# Mutating a minibinder against a DUF538 domain-containing protein

This site on a DUF538 domain-containing protein mixes greasy side chains, charged groups and exposed strand backbone. A binder has to cover the nonpolar parts while compensating any polar group that it cuts off from water. All structures and binding effects described here are computed, and none has been measured.

Target sequence: MAEREAEGAVVRKGQEGLKLAISLYEEFGLPLGLLPLEDVIEVGFVRSNGYMWILQEKKVVHKFKMIGKLVSYDTEITCYIENKRIKKLKGVKARELFIWTPCGEIFVDDPASGKTRFKAIGGLTVAFPAEAFALGQ

Starting minibinder, 80 residues: SAVAAEVDRLAGLAEAHVADKVRELDVSRPGKHEHIVLHVRSMHGKTLGLIKNPEVRRRLAARFDEIMPKLKATLKRMSQ

This is the structural model for those sequences.
């Protein structure tokens, strides 16, 4: 996509890519456990507009034990990140009943609430304790 | 029967899903109730679309219709 070649894009491969993704999530106040990625090929970020992409070798399905939810991460994940918010997210789906629902946005609520919210395509927002997405969950 | 057992199992999962949705949403505001109801109906419809056996699908749909009044009653209690 042309945005990956935009002026000022930072691109890192493999483990350096994973480290970049983690550092970006730390910088933008996003839960680090949202990245249960395994075999990262490449991570890129365009600071001017917040565009981020993650390429990995295989689709990952992860179970967040605290909330009992399965989330899938495609081989290509794209989004725009900003402070405490991931927008226009692609490549991530959550399972509800027997349906995989695309996640379009994730954001951290105000600190007093302690919630992390997901917005599905279709507009429904759900809230979970922020601890559900801590590293190692 | 195998059909009845499958219908009971699927309806039980759908009831658990409703309970999860209520817990996961901020239900202190009246407008949120309609969003929850619409979402649950959408998930029920999509689930029915995955059922190949017509008898299971028909009986599950009837069970879903029983779940919706329970959902609405729960949301009403929580908004008080």
């Amino acid at each position: 996509m042309a945005e990956r070649e935009a002026e000022g894009a930072v691109v890192r491969k493999g483990q350096e890519g994973l480290k970049l993704a983690i550092s970006l999530y730390e910088e933008f106040g996003l839960p680090l456990g949202l990245l249960p990625l395994e075999d990262v090929i490449e991570v890129g970020f365009v600071r001017s507009n917040g565009y981020m992409w993650i390429l990995q070798e295989k689709k990952v399905v992860h179970k967040f034990k605290m909330i009992g939810k399965l989330v899938s991460y495609d081989t290509e994940i794209t989004c725009y990140i900003e402070n405490k918010r991931i927008k226009k997210l692609k490549g991530v789906k959550a399972r509800e009943l027997f349906i995989w629902t695309p996640c379009g946005e994730i954001f951290v609520d105000d600190p007093a609430s302690g919630k992390t919210r997901f917005k599905a395509i279709g507009g429904l927002t759900v809230a979970f304790p922020a601890e559900a997405f801590a590293l190692g969950q | 029967s195998a059909v009845a057992a499958e219908v009971d199992r699927l309806a039980g999962l759908a009831e658990a899903h409703v309970a999860d949705k209520v817990r996961e949403l901020d239900v202190s505001r009246p407008g949120k109730h309609e969003h929850i109801v619409l979402h649950v109906r959408s998930m029920h419809g999509k689930t029915l679309g995955l059922i190949k056996n017509p008898e299971v699908r028909r009986r599950l749909a009837a069970r879903f219709d029983e779940i919706m009044p329970k959902l609405k009653a729960t949301l009403k209690r929580m908004s008080q």

The binder meets the target with two helices and the loop between them. Each variant is made from and compared with the reference, the best design so far, beginning with the starting sequence. Residues belong to the binder unless marked as the target's.

## L10Y+T47I+L50Y

Q: L10 in helix 1 and T47 and L50 in helix 2 all touch target F98, and L50 also meets target I99. What happens with two tyrosines and an isoleucine?

A: The modelled interaction gets far weaker, and no reliable pose emerges. The rings may crowd the patch, but no single mutation can be blamed.

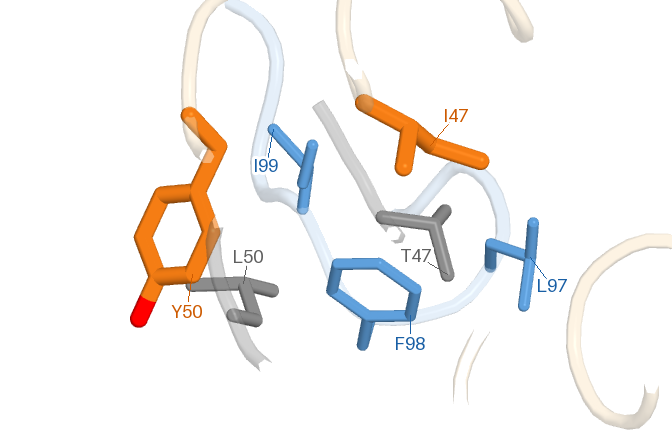
T47I and L50Y near target L97, F98 and I99, with old side chains gray, new ones orange and target residues blue. In every panel, a dashed line is a polar contact in that particular model; a bond that most other predictions lack is treated as absent in the text.

## E24N

Q: E24 in helix 1 forms a salt bridge with target K69, lies near target E96 and F128, and shares a backbone hydrogen bond with target A127. How does neutral asparagine fare?

A: Computed binding goes down sharply, leaving the binder's placement uncertain. This particular reference may depend on the salt bridge.

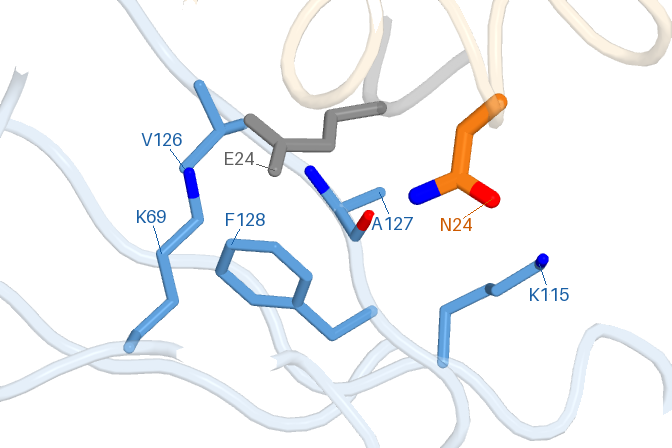
E24N overlaid on the reference pose, beside target K69, A127 and F128.

## M43I

Q: M43 in helix 2 rests against target E96 and I99. What does isoleucine do here?

A: It is predicted to destabilize the complex greatly, with no dependable pose. Branching next to the backbone may fit less well than a flexible chain.

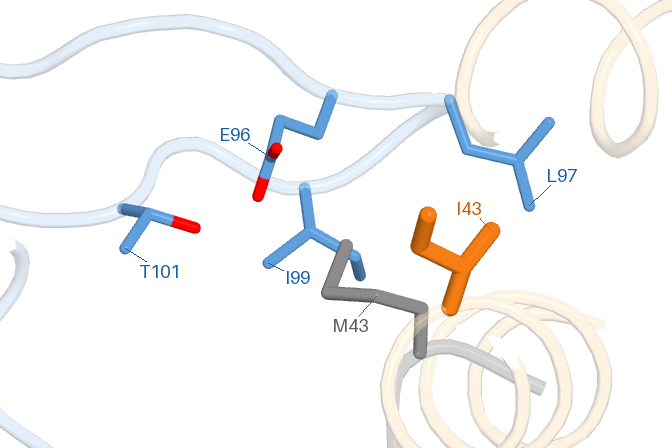
M43I overlaid on the reference pose, near target E96, I99 and T101.

## K21L

Q: K21 in helix 1 makes a salt bridge with target E96. What follows when leucine replaces it?

A: The modelled interaction gets stronger, and this variant becomes the reference. L21 only grazes target E96 and V126. In the binder's loop, D26 now meets target T125 and R29 meets target F107, despite nearing the like charge of target R117. Leucine may be cheaper to shield from water than lysine, letting the loop settle closer.

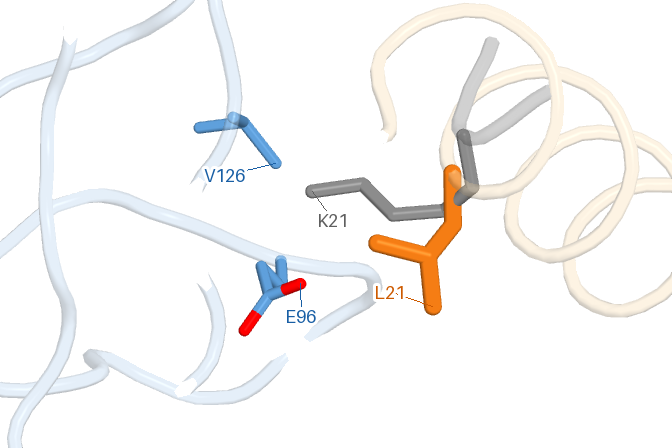
K21L beside target E96 and V126.

## K32N+I36V+T47L

Q: In helix 2, K32 has no lasting partner, I36 touches target L124, and T47 touches target F98. What comes of asparagine, valine and leucine, respectively?

A: Computed binding goes up greatly, and all three mutations are carried forward. N32 lies against target T125 and hydrogen-bonds to its backbone, V36 still meets target L124, and L47 contacts target L97. H35 also gains contact with target G123 and L124. The hydrogen bond and nonpolar packing may both contribute, but this variant cannot separate them.

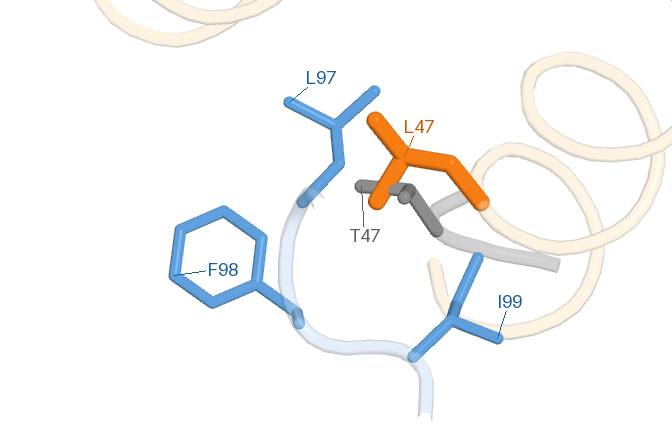
T47L beside target L97, F98 and I99.

## H44R

Q: H44 in helix 2 just brushes target L97. Does arginine make a difference?

A: The modelled interaction is about the same, so the reference stays. R44 finds no steady partner, while L47 shifts from target L97 to target F98, M43 meets target L97, and H39 leans on target E96. Position 44 seems peripheral.

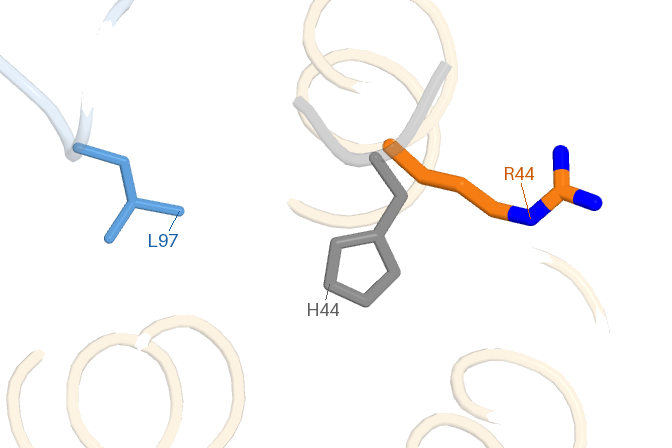
H44R near target L97.

## M43K

Q: What if M43, lying against target E96 and I99, becomes positively charged lysine?

A: Computed binding hardly moves, and the reference keeps methionine. K43 retains contact with target I99 and hydrogen-bonds to target T101. Another long, unbranched chain apparently suits this space.

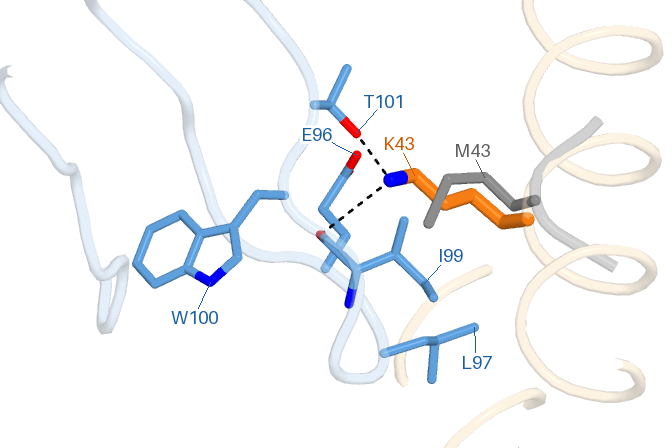
M43K with target E96, I99 and T101.

## M43Y

Q: How does aromatic tyrosine compare with M43 against target E96 and I99?

A: It is predicted to destabilize the complex severely, and the binder cannot be placed reliably. Taken with isoleucine and lysine, this suggests that a slender shape matters more here than hydrophobicity.

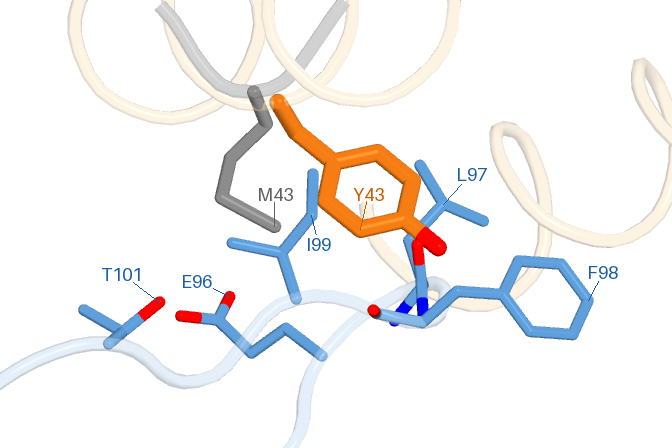
M43Y overlaid on the reference pose, near target E96, F98 and I99.

## N32G

Q: N32 touches target T125 and hydrogen-bonds to its backbone. What is the effect of glycine?

A: The modelled interaction gets much weaker, with no trustworthy pose. Glycine removes the side chain and frees the backbone, which may loosen this end of helix 2.

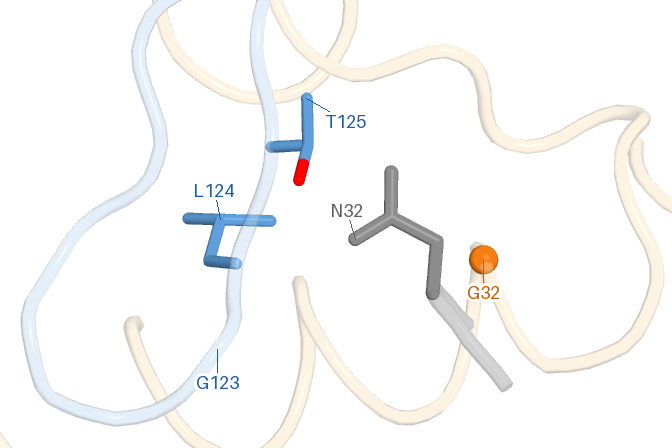
N32G overlaid on the reference pose, beside target G123, L124 and T125.

## E24N+D26L+M43Y

Q: E24 pairs with target K69, and M43 touches target E96 and I99. Loop residue D26 has a salt bridge to target R117 and a backbone hydrogen bond to target T125. What happens when all three change?

A: Computed binding goes down steeply, and no convincing pose remains. M43Y alone had a similar effect, so the part played by removing the two acids is unknown.

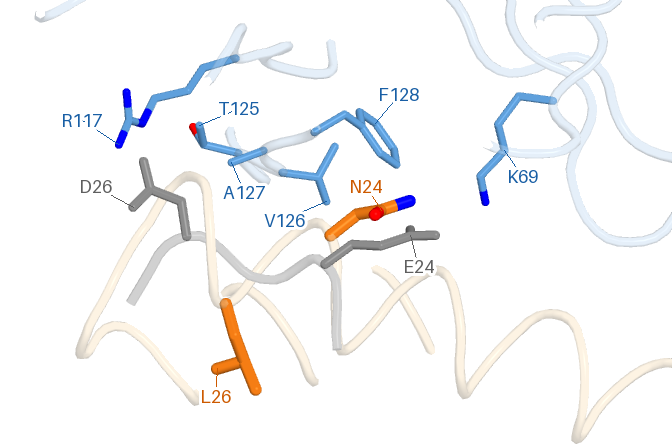
D26L and E24N overlaid on the reference pose, near target K69, R117 and T125.

## E24K

Q: E24 pairs with target K69 and contacts the target strand from V126 to F128. What does reversing its charge do?

A: The mutation is predicted to destabilize the complex. K24 keeps the backbone bond to target A127 and contact with target F128, but no longer touches target V126. Repulsion from target K69 is a likely cause.

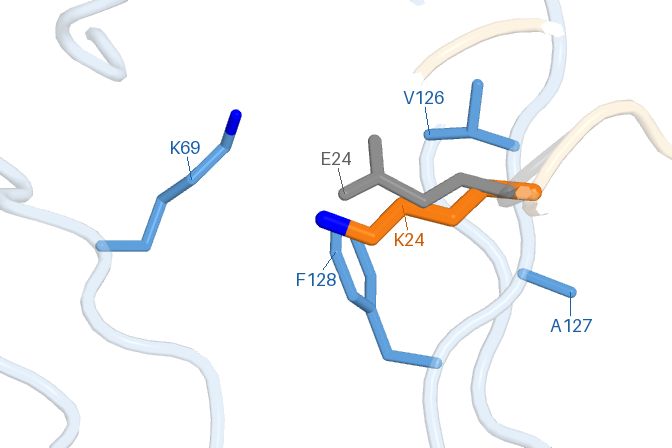
E24K beside target K69, V126, A127 and F128.

## H39Y

Q: H39 in helix 2 hydrogen-bonds to target E96 and sits against target L124. How does tyrosine compare?

A: Computed binding is essentially level, and histidine stays. Y39 makes both contacts, while E24 comes near the like charge of target E96. Either polar ring seems able to fill this role.

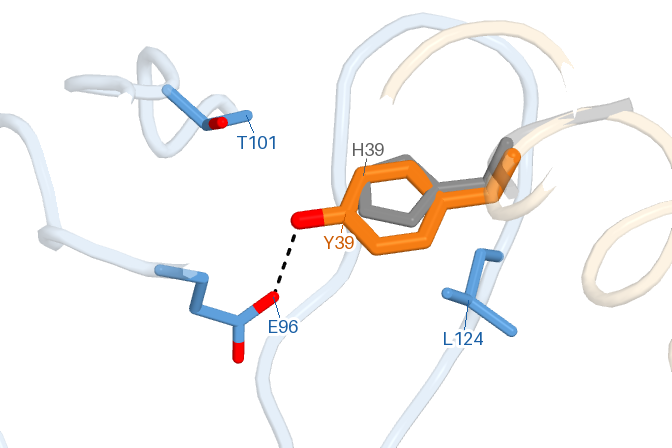
H39Y with target E96, T101 and L124.

## V36L

Q: V36 in helix 2 touches target L124. What results from the longer leucine?

A: It is predicted to stabilize the complex and joins the reference. L36 meets the same partner, while L47 moves from target L97 to target F98. The contacts alone do not explain the gain, though leucine may fill the space better or favor the helix more than valine.

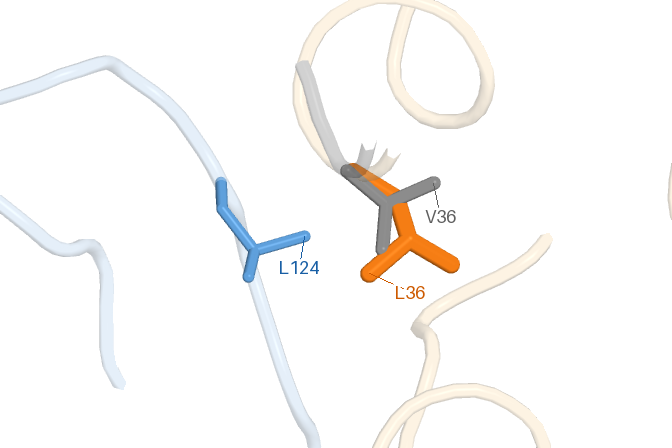
V36L beside target L124.

## N32S

Q: N32 hydrogen-bonds to the backbone of target T125. What happens with the shorter, still polar serine?

A: The modelled interaction changes little, and asparagine stays. S32 has no lasting target contact, so the hydrogen bond looks dispensable in this reference. That points to backbone flexibility as the likelier trouble with glycine.

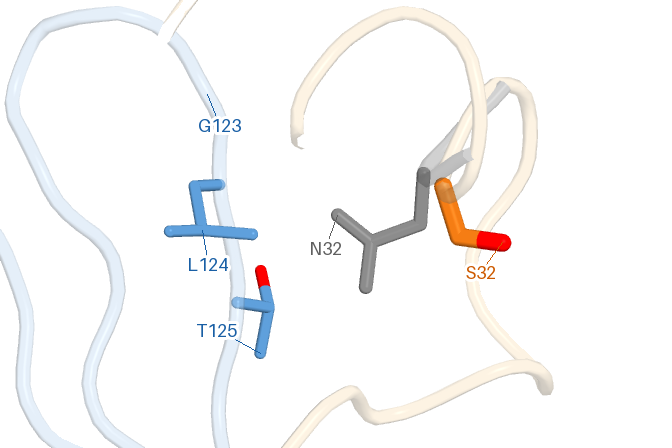
N32S near target G123, L124 and T125.

## E24N+H39S+L50Q

Q: E24 pairs with target K69, H39 contacts target E96 and L124, and L50 rests on target I99. How do three neutral polar replacements fare?

A: The modelled interaction gets weaker. N24 keeps its backbone bond, and D20 takes over the salt bridge to target K69. S39 loses the bond to target E96 and only skims target L124, while Q50 scarcely reaches target F98 and I99. L47 leaves target F98, although M43 gains target L97. Thinner contact along helix 2 is a plausible cause.

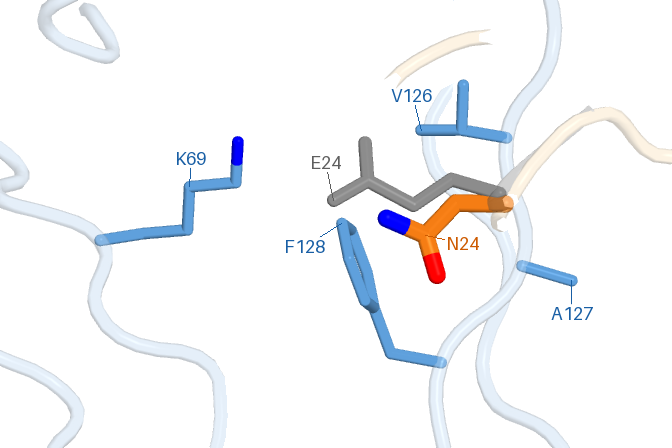
E24N beside target K69, V126, A127 and F128.

## E24N on the current reference

Q: E24 still pairs with target K69, but the binder now carries L21, N32, L36 and L47. What does asparagine alone do in this setting?

A: Computed binding stays about the same, and the reference keeps E24. N24 preserves the contacts with target V126, A127 and F128, while D20 pairs with target K69. That substitute bridge and the broader interface may explain why a mutation so costly at the start is now tolerated. The preceding variant's loss therefore probably involves H39S, L50Q or both.

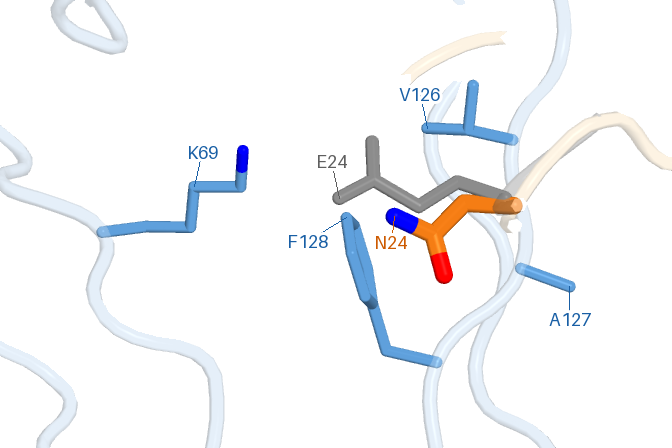
E24N with target K69, V126, A127 and F128.

## L21Y

Q: L21 lightly touches target E96, L124 and V126. What does tyrosine bring?

A: Computed binding goes down a long way. Y21 lies against all three residues and hydrogen-bonds to target E96, while H17 loses its packing against that glutamate. The added contacts do not explain the drop; the ring may crowd its neighbors or cut the target's acid off from water.

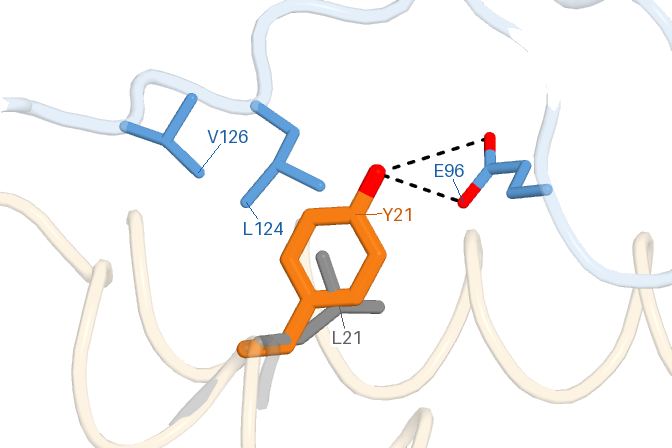
L21Y beside target E96, L124 and V126.

## The best design and what this target favors

The highest-ranked design carries K21L+K32N+I36L+T47L, with position 36 passing through valine. Its modelled interaction is far stronger than the starting design's, and its interface is predicted with confidence.

Final sequence: SAVAAEVDRLAGLAEAHVADLVRELDVSRPGNHEHLVLHVRSMHGKLLGLIKNPEVRRRLAARFDEIMPKLKATLKRMSQ

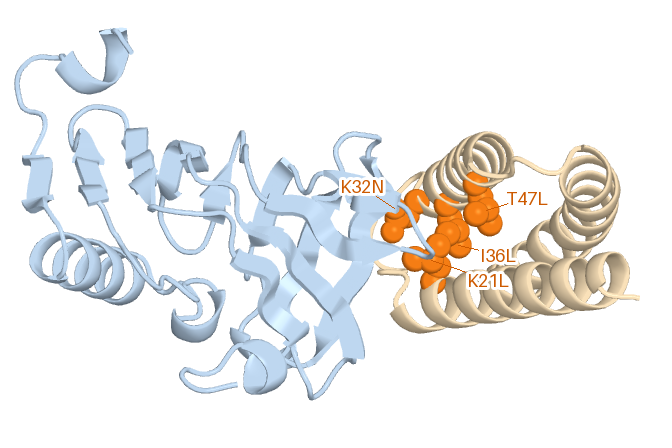
The whole final complex, with the target pale blue, the binder pale orange and side chains that differ from the start as orange spheres.

The predictions favor nonpolar cover for two patches. L10, L13 and L47 surround target F98, while M43, K46 and L50 meet the adjacent target I99. At target L124, leucine is preferred to valine at position 36.

Polar contacts complete the modelled interface. H17 and H39 hydrogen-bond to target E96, with tyrosine also acceptable at 39. The backbones of E24 and D26 bond to target A127 and T125, and their acids pair with target K69 and R117, respectively. R29 pairs with target D109. An acid near target K69 appears useful, though D20 can apparently supply it in the improved interface.

Elsewhere, the predictions favor leucine at 21, a long unbranched chain at 43, and a small polar residue at 32. They argue against lysine or tyrosine at 21, positive charge at 24, glycine at 32, and isoleucine or tyrosine at 43.